Antibody edits against a basic and hydrophobic site on precorrin-2 dehydrogenase

This site on bacterial precorrin-2 dehydrogenase posed a mixed chemical problem. Its strands placed arginines beside leucine and valine, so a binder had to accommodate positive charge while covering nonpolar surface. The surrounding loops added both acidic and basic side chains, along with backbone groups available for hydrogen bonding.

Target sequence: MMAGVLKKRRFLPVAIDVTGKRCLVVGGGSVGTRKALTLARAGARVTVVAPAVETELERAARDGQIGWVQGPFEPGQLADAFLVVAATDQESLNAEVVHVAAERGVLSCDASSAERSQLIFGALLERPDATVAVFTDGRDPAHARRLRDQIGQLLPTEAKGRTRSGDIEQDG

Starting antibody Fv: VH: QVQLVQSGAEVKKPGASVKVSCKASGYTFLSFSINWVRQAPGQGLEWMGEIIISLNLPYYDEKFQGRVTMTRDTSISTAYMELSRLRSDDTAVYYCARGTRDDYAPLAYWGQGTTVTVSS VL: DIQMTQSPSFLSASVGDRVTITCRASQSINSLLAWYQQKPEKAPKRLIYKASSLSSGVPSRFSGSGSGTEFTLTISSLQPEDFATYYCQQTYNHFLTFGQGTKLEIK

This is the structural model for those sequences.
Amino acid sequence: MMAGVLKKRRFLPVAIDVTGKRCLVVGGGSVGTRKALTLARAGARVTVVAPAVETELERAARDGQIGWVQGPFEPGQLADAFLVVAATDQESLNAEVVHVAAERGVLSCDASSAERSQLIFGALLERPDATVAVFTDGRDPAHARRLRDQIGQLLPTEAKGRTRSGDIEQDG
Amino acid sequence: QVQLVQSGAEVKKPGASVKVSCKASGYTFLSFSINWVRQAPGQGLEWMGEIIISLNLPYYDEKFQGRVTMTRDTSISTAYMELSRLRSDDTAVYYCARGTRDDYAPLAYWGQGTTVTVSS
Amino acid sequence: DIQMTQSPSFLSASVGDRVTITCRASQSINSLLAWYQQKPEKAPKRLIYKASSLSSGVPSRFSGSGSGTEFTLTISSLQPEDFATYYCQQTYNHFLTFGQGTKLEIK
Repeated sequence: MMAGVLKKRRFLPVAIDVTGKRCLVVGGGSVGTRKALTLARAGARVTVVAPAVETELERAARDGQIGWVQGPFEPGQLADAFLVVAATDQESLNAEVVHVAAERGVLSCDASSAERSQLIFGALLERPDATVAVFTDGRDPAHARRLRDQIGQLLPTEAKGRTRSGDIEQDG
Repeated sequence: QVQLVQSGAEVKKPGASVKVSCKASGYTFLSFSINWVRQAPGQGLEWMGEIIISLNLPYYDEKFQGRVTMTRDTSISTAYMELSRLRSDDTAVYYCARGTRDDYAPLAYWGQGTTVTVSS
Repeated sequence: DIQMTQSPSFLSASVGDRVTITCRASQSINSLLAWYQQKPEKAPKRLIYKASSLSSGVPSRFSGSGSGTEFTLTISSLQPEDFATYYCQQTYNHFLTFGQGTKLEIK
């Protein structure tokens, strides 16, 4: 009997133009830092909401590369957002952020759960002539990163790709 | 329909402060930042800063850091710019401005400007 | 701290001329540049955003190009109402600096 077979969540791999778009990242740890800087390099106007941020992110804020709102997440902060990434170590907070995002029509990524996400990040290898992104639909982020690194090793003399070691529930 | 209406002209003495208001209407105030730009007589446009209304988060140009404060009151859809320790070279027209949701630049809609004259 | 330098600072031209104004950034700003027109005693008007996208209601004789550090505004056939001061602005980071301006006057 085939009744009750549910479709697994699949993501369409795409590039999204975030140039000039206001993007919010909730969480200032290692995941939040990587997502914020990835978005900023793509041309987004990024703000991080967190009580504390890592040193690299604090410096980026001082230099005007990103914004930092020191404090807790509040729903009104999404009013000006094109997308939001929930990247805290508290899964319940991440779920709340994406729930509020859905109510407001804001594109959302929960870095702790591909199932709660409208978008996920791939494990990225940036090259001068292209970007390679590896996706496992969020099922095995560590495997996506290992594949990304193996692809990078197959392309000798290209040292400009960034390694995303220590990444999390999603492919990047 | 989008309107930014600024407070009236001000005459100040050196060392004083001025606070210019910008009342927004015709849109959801929280959904857009407000920028402040000034122009001294015969001079170019000078970006002073931006406040992201939803975040209550200001950004100031380096030249004004320590002298400018940008705030907002969401209950009356009004943004404010306060410039302290005024000097004669702060004589200028001060504008508030807002972008559009579909644009990559924040200064599509401008207030009428507020003339601030600093004279001894 | 991104500095924007326009050239020329002053330009004299006749109706019907093709005019080009340039803007240089001190570092790459990708395509995140806007152009504004300002007439005396008026608020500025945005002409172009994202280097080449024309704002609503702006005549097609205005065009923008460039990326990285070098950008141009072109007016293909100058009209009497185009005599004004033109400004570029970088919109790459949270500090939205303007160029110093280019005053375009009738010859």

All structures and outcomes described here were a structural model's predictions, plausible but untested by experiment. Residues are numbered sequentially along each chain, not by an antibody convention.

In the starting design, heavy-chain Glu50 formed salt bridges with target Arg22 and Arg45, while heavy-chain Ser33 and Ile52 also met Arg22. Heavy-chain Leu55 and Leu57 covered the patch around target Val69. Light-chain Leu32, His94 and Phe95 rested against target Thr19, Arg45 and Gly64, respectively. Each mutant was built from and compared with the working design, the best one up to that point.

Mutant 1. Heavy-chain Ser31 to Asn, with light-chain Thr91 to Val and Leu96 to Trp, was predicted to bind more weakly than the start and was dropped. Ser31 had hydrogen-bonded to the backbone of target Ala79, Leu96 had grazed target Arg45, and Thr91 had lacked a steady contact. The mutant could not be placed reliably, leaving the cause unclear.

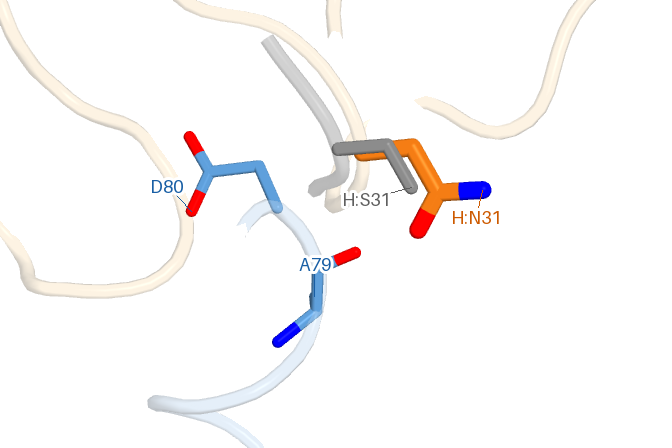
Heavy-chain Ser31 to Asn, with the old side chain in gray, the new one in orange, and target Ala79 and Asp80 in blue. These views use one predicted model apiece and draw its polar contacts as dashes; some don't hold up in repeat predictions, and the text doesn't count them.

Mutant 2. Combining heavy-chain Ile52 to Glu with light-chain Asn30 to Tyr and Leu32 to Gln gave a mutant predicted to bind far more weakly. Ile52 had lain against target Arg22, and Leu32 against target Thr19. No dependable pose emerged, but making both side chains polar may have cost useful packing, even with an arginine near the new acid.

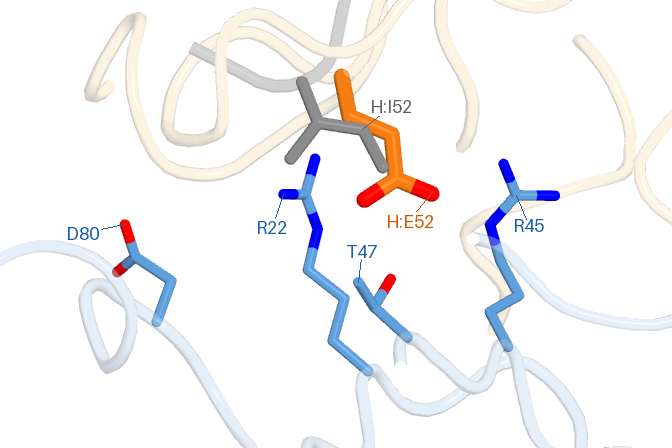
Heavy-chain Ile52 to Glu beside target Arg22, Arg45, Thr47 and Asp80.

Mutant 3. With light-chain Leu96 to Trp alone, the antibody was predicted to bind more tightly and became the working design. Where leucine had only brushed target Arg45, this CDR-L3 tryptophan packed against it, plausibly because a broad aromatic ring suits arginine's flat, charged group. The loss in mutant 1 therefore probably involved its other edits.

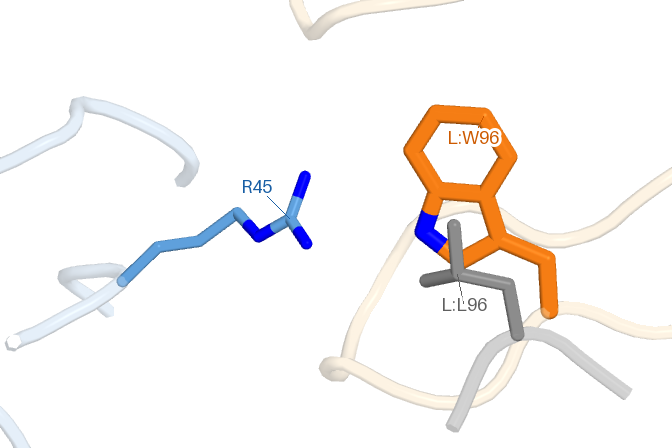
Light-chain Leu96 to Trp beside target Arg45.

Mutant 4. Heavy-chain Ser31 to Phe, Leu55 to Thr and Ala105 to Glu left the antibody predicted to bind far more weakly, with no reliable pose. Phenylalanine could not reproduce serine's side-chain hydrogen bonding near target Ala79, and threonine offered less nonpolar surface for target Thr47, Val69 and Gln77. Ala105 had skimmed target Arg45, but an acid there did not rescue the combination.

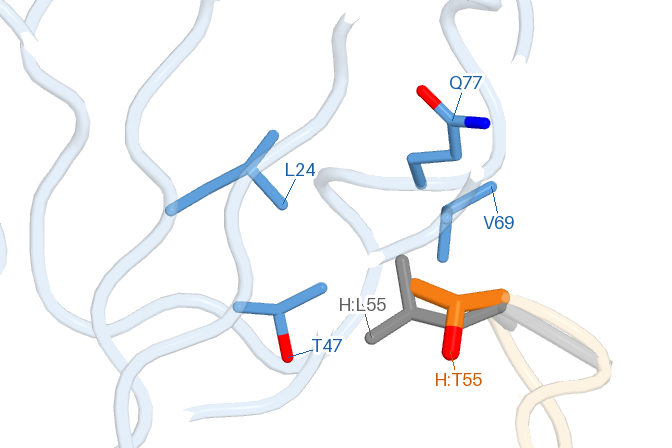
Heavy-chain Leu55 to Thr among target Leu24, Thr47, Val69 and Gln77.

Mutant 5. The mutant carrying heavy-chain Leu55 to His and Tyr59 to Gly, plus light-chain His94 to Gln, was predicted to bind far more weakly. Leu55 had covered the target's Val69 patch, while Tyr59 and His94 had packed against and hydrogen-bonded to target Gly67 and Arg45, respectively. Disturbing all three probably removed too much support, although the new pose was too uncertain to interpret.

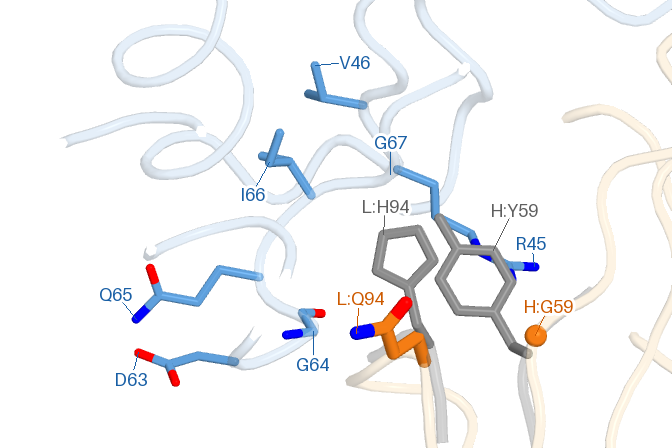
Light-chain His94 to Gln and heavy-chain Tyr59 to Gly, overlaid on the earlier pose near target Arg45, Gly64, Ile66 and Gly67.

Mutant 6. Heavy-chain Phe32 to His and Asp102 to Asn, with light-chain Asn30 to Tyr, produced a new working design, predicted to bind more tightly. Tyr30 gained packing against target Thr19, Asn102 came lightly against target Lys21, and His32 grazed target Asp80 as phenylalanine had. Heavy-chain Ser31 and Tyr59 lost their hydrogen bonds to the target backbone. The tyrosine's packing may have outweighed those losses, but no edit was isolated.

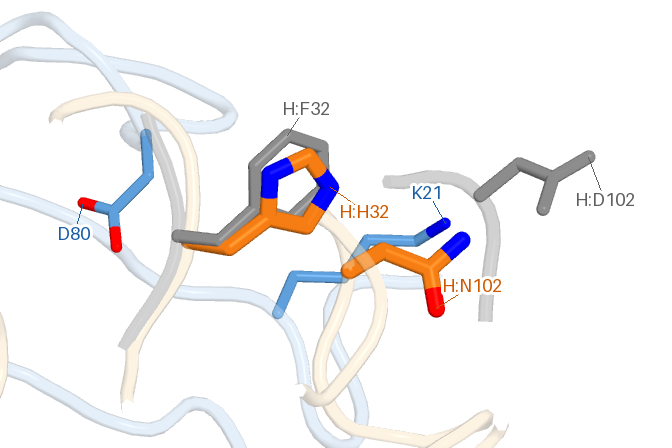
Heavy-chain Asp102 to Asn and Phe32 to His near target Lys21 and Asp80, with the old binder overlaid on the new pose.

Mutant 7. After heavy-chain Ser31 to His and light-chain Asn93 to Asp, the antibody was predicted to bind far more weakly. His31 settled against target Ala79, and position 93 traded a faint contact with target Arg45 for one with Gly64. Heavy-chain Tyr59 regained packing, but heavy-chain Ser54 and Tyr104 and light-chain Tyr30 lost theirs, suggesting that local gains had disturbed the wider fit.

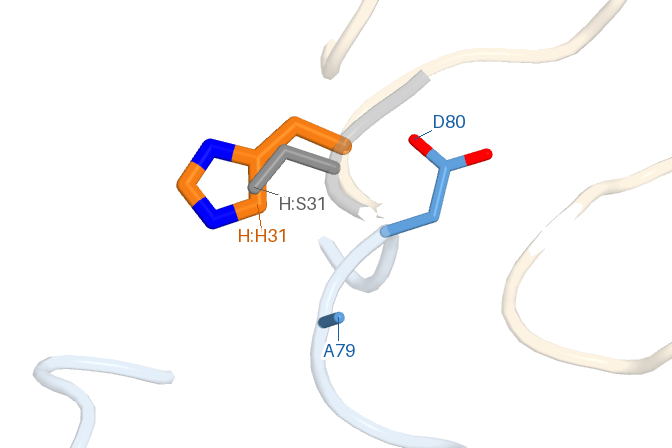
Heavy-chain Ser31 to His beside target Ala79 and Asp80.

Mutant 8. Heavy-chain Ser33 to Ala left predicted binding about the same and was not kept. Removing the hydroxyl reduced a hydrogen bond with target Arg22 to slight contact with Arg22 and Asp80, while heavy-chain Tyr59 recovered its bond to the backbone of target Gly67. Either the serine's bond contributed little or the recovered one compensated.

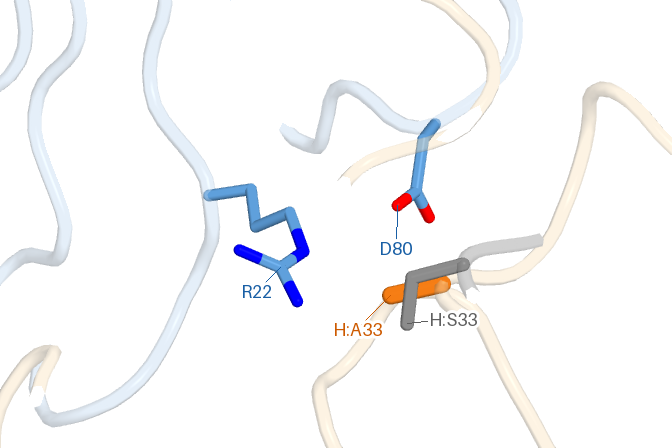
Heavy-chain Ser33 to Ala beside target Arg22 and Asp80.

Mutant 9. With heavy-chain Ser31 to Gly and Tyr104 to Glu, the antibody was predicted to bind about as tightly, and the working design stood. Position 31 still grazed target Ala79 and Asp80. Glu104 lost tyrosine's packing against target Lys21 and formed no steady contact despite its complementary charge. Renewed packing between heavy-chain Tyr59 and target Gly67 may have offset this.

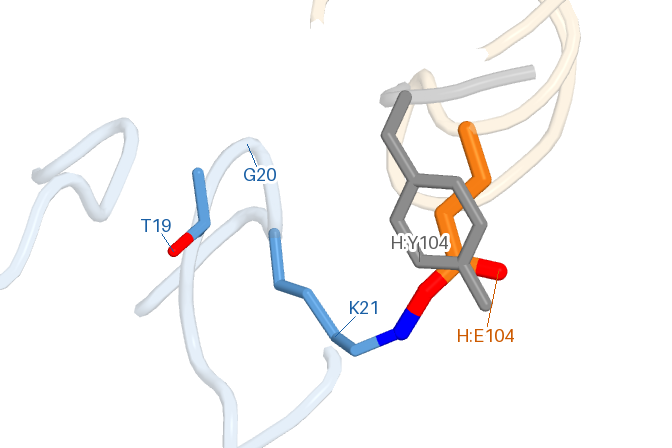
Heavy-chain Tyr104 to Glu near target Thr19, Gly20 and Lys21.

Mutant 10. Heavy-chain Leu30 to Tyr, Ile52 to Tyr and Leu55 to Ala yielded a mutant predicted to bind far more weakly, without a trustworthy pose. Leu30 had been marginal to the interface. Tyrosine at 52 may have crowded target Arg22, while alanine was probably too short to replace leucine against target Leu24, Thr47, Val69 and Gln77.

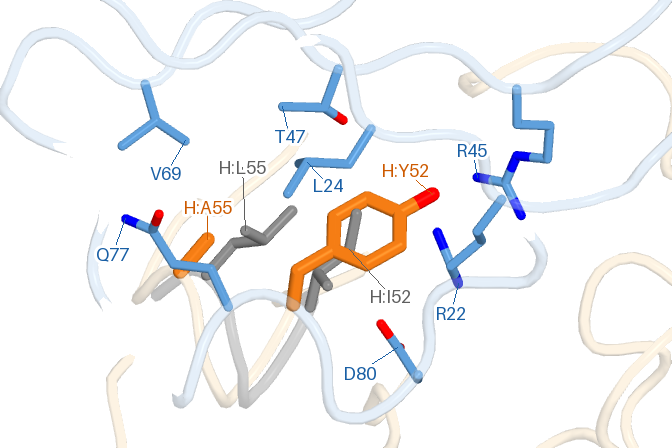
Heavy-chain Leu55 to Ala and Ile52 to Tyr, overlaid on the earlier pose near target Arg22, Leu24, Thr47, Val69 and Gln77.

Mutant 11. Pairing heavy-chain Ser54 to Ala with light-chain Ile29 to Gly gave an antibody predicted to bind more tightly, and both edits were carried forward. Ser54 had packed against target Gln77 and hydrogen-bonded to Asp80, whereas alanine only skimmed that region. Position 29 made no steady contact before or after, but neighboring light-chain Tyr30 gained packing against target Gly43. Glycine may have let CDR-L1 adjust, though the contacts did not establish which edit helped.

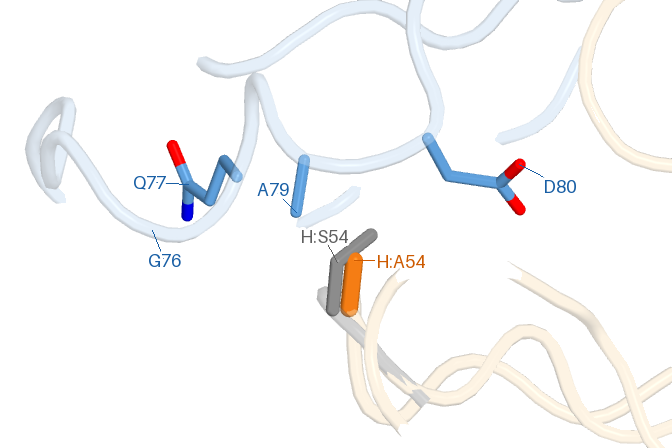
Heavy-chain Ser54 to Ala near target Gly76, Gln77, Ala79 and Asp80.

Mutant 12. The combination of heavy-chain Thr100 to Leu, Asn102 to Met and Tyr104 to Phe, all in CDR-H3, was predicted to bind far more weakly. In the working design, Asn102 had come to pack against target Phe82 and hydrogen-bond to its backbone, and methionine kept only the packing. Leu100 lost slight contacts with target Arg22 and Asp80, while Phe104 packed against target Gly20 and Lys21. Nonpolar bulk seemed a poor substitute for this loop's polar groups.

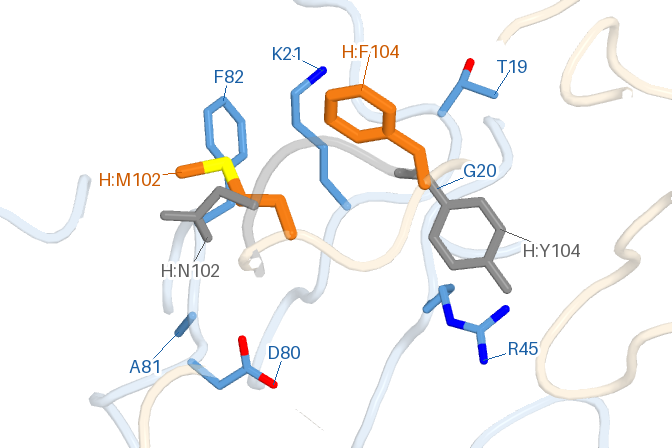
Heavy-chain Asn102 to Met and Tyr104 to Phe near target Gly20, Lys21 and Phe82.

Mutant 13. Carrying heavy-chain Leu55 to Tyr, Asn102 to Asp and Tyr104 to Arg, the antibody was predicted to bind far more weakly. Tyr55 kept leucine's contacts and added target Leu24, but heavy-chain Ile52 lost its packing against target Arg22. Asp102 left target Phe82, and Arg104 formed a salt bridge with target Asp17 while approaching the like-charged Lys21. The losses and possible repulsion apparently outweighed the gains, which included new hydrogen bonds elsewhere.

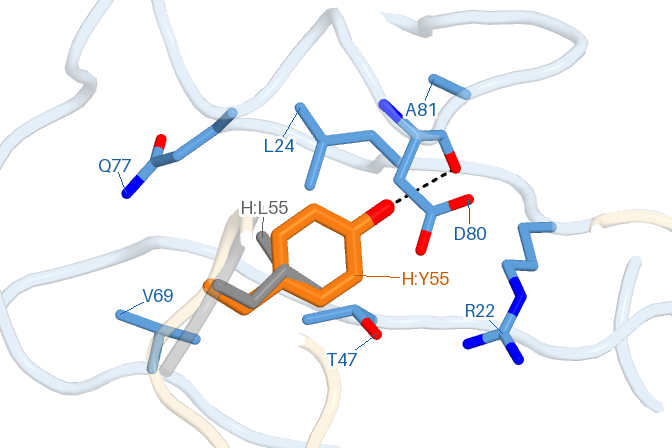
Heavy-chain Leu55 to Tyr among target Arg22, Leu24, Thr47, Val69 and Gln77.

Mutant 14. Heavy-chain Ala54 to Gly with Asp103 to Glu was predicted to bind more weakly. The longer acid reached target Lys21 and formed a salt bridge where aspartate had made no steady contact. Gly54 lost slight contacts with target Ala79 and Asp80 and may have loosened CDR-H2 by more than the bridge could repay.

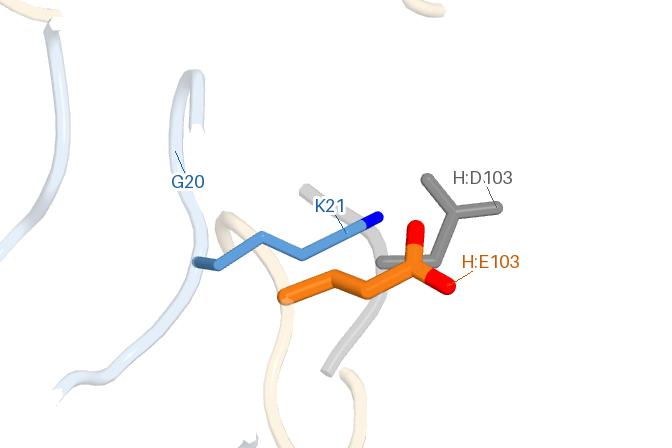
Heavy-chain Asp103 to Glu beside target Gly20 and Lys21.

Mutant 15. Heavy-chain Ser33 to Ala and Ala105 to Gly made little difference to predicted binding, and neither was retained. Position 105 had no steady target contact in either form. Ala33 again gave up the hydrogen bond to target Arg22, strengthening the inference that this bond was dispensable.

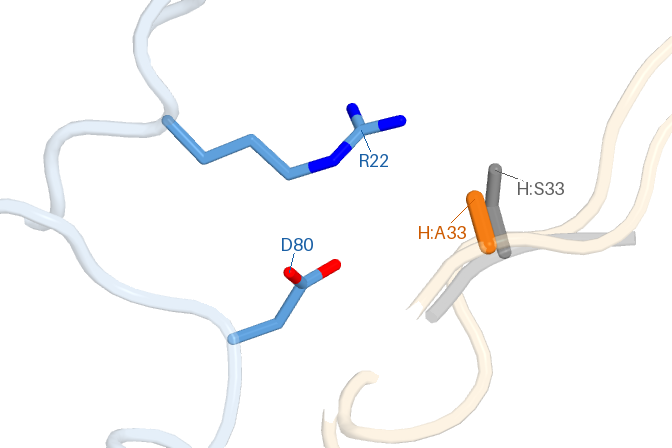
Heavy-chain Ser33 to Ala with target Arg22 and Asp80.

Mutant 16. With heavy-chain His32 to Lys and Leu57 to Gly, plus light-chain Leu32 to Phe, the antibody was predicted to bind far more weakly and could not be placed with confidence. Glycine removed a side chain that had covered target Val69, and phenylalanine may have fitted poorly against target Thr19. Lysine, replacing a histidine that had grazed target Asp80, did not save the combination.

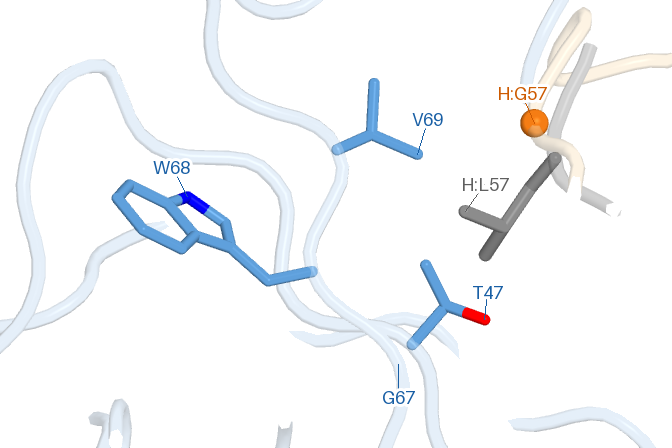
Heavy-chain Leu57 to Gly near target Thr47, Gly67, Trp68 and Val69.

Mutant 17. Heavy-chain Leu55 to Ile and light-chain Trp96 to Gln gave a mutant predicted to bind more weakly. Isoleucine preserved the packing against target Thr47, Val69 and Gln77, whereas glutamine lost tryptophan's contact with target Arg45, by then only slight. A cost from removing the ring would agree with mutant 3, although isoleucine's different branching could also have mattered.

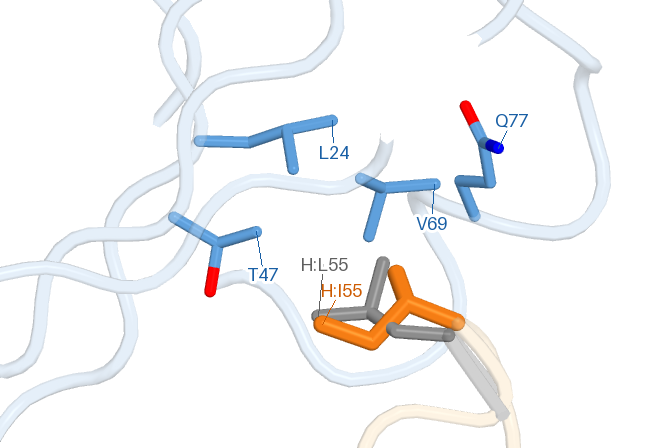
Heavy-chain Leu55 to Ile among target Leu24, Thr47, Val69 and Gln77.

The best design overall was mutant 11, which had a confidently modelled interface and was predicted to bind far more tightly than the start. It carried heavy-chain Phe32 to His, Ser54 to Ala and Asp102 to Asn, with light-chain Ile29 to Gly, Asn30 to Tyr and Leu96 to Trp.

Final design: VH: QVQLVQSGAEVKKPGASVKVSCKASGYTFLSHSINWVRQAPGQGLEWMGEIIIALNLPYYDEKFQGRVTMTRDTSISTAYMELSRLRSDDTAVYYCARGTRNDYAPLAYWGQGTTVTVSS VL: DIQMTQSPSFLSASVGDRVTITCRASQSGYSLLAWYQQKPEKAPKRLIYKASSLSSGVPSRFSGSGSGTEFTLTISSLQPEDFATYYCQQTYNHFWTFGQGTKLEIK

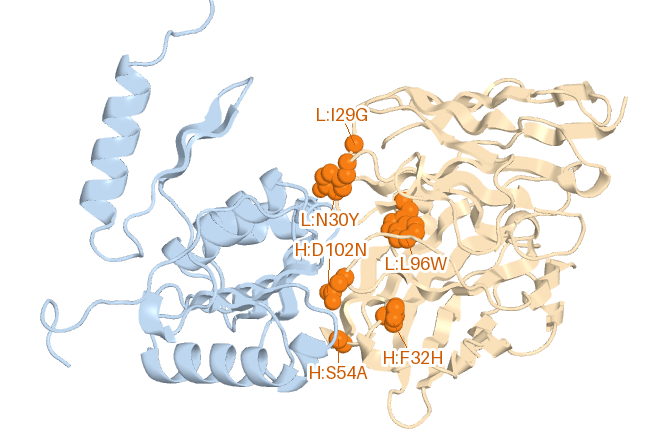
The final complex, with the target in pale blue, the binder in pale orange and side chains that differ from the start as orange spheres.

The predictions favored meeting target Arg22 and Arg45 with both charge and packing: an acid at heavy-chain 50, which was never varied, isoleucine at heavy-chain 52, and rings at light-chain 94 and 96. Tryptophan at 96 was the only gain traced to a single edit. The target's Val69 patch appeared to suit heavy-chain Leu55 and Leu57. Around this core, the favored design placed neutral, polar heavy-chain Asn102 at the backbone of target Phe82, light-chain Tyr30 and Leu32 over target Thr19, and light-chain Phe95 against target Gly64. Heavy-chain positions 33 and 54 accommodated alanine.

The predictions argued against replacing heavy-chain Ile52, Leu55 or Leu57, enlarging heavy-chain Ser31, or stripping polar groups from CDR-H3 in favor of hydrophobic ones, although each warning rested on combined edits. New salt bridges to target Asp17 or Lys21 were not enough to improve predicted binding when contacts elsewhere were lost.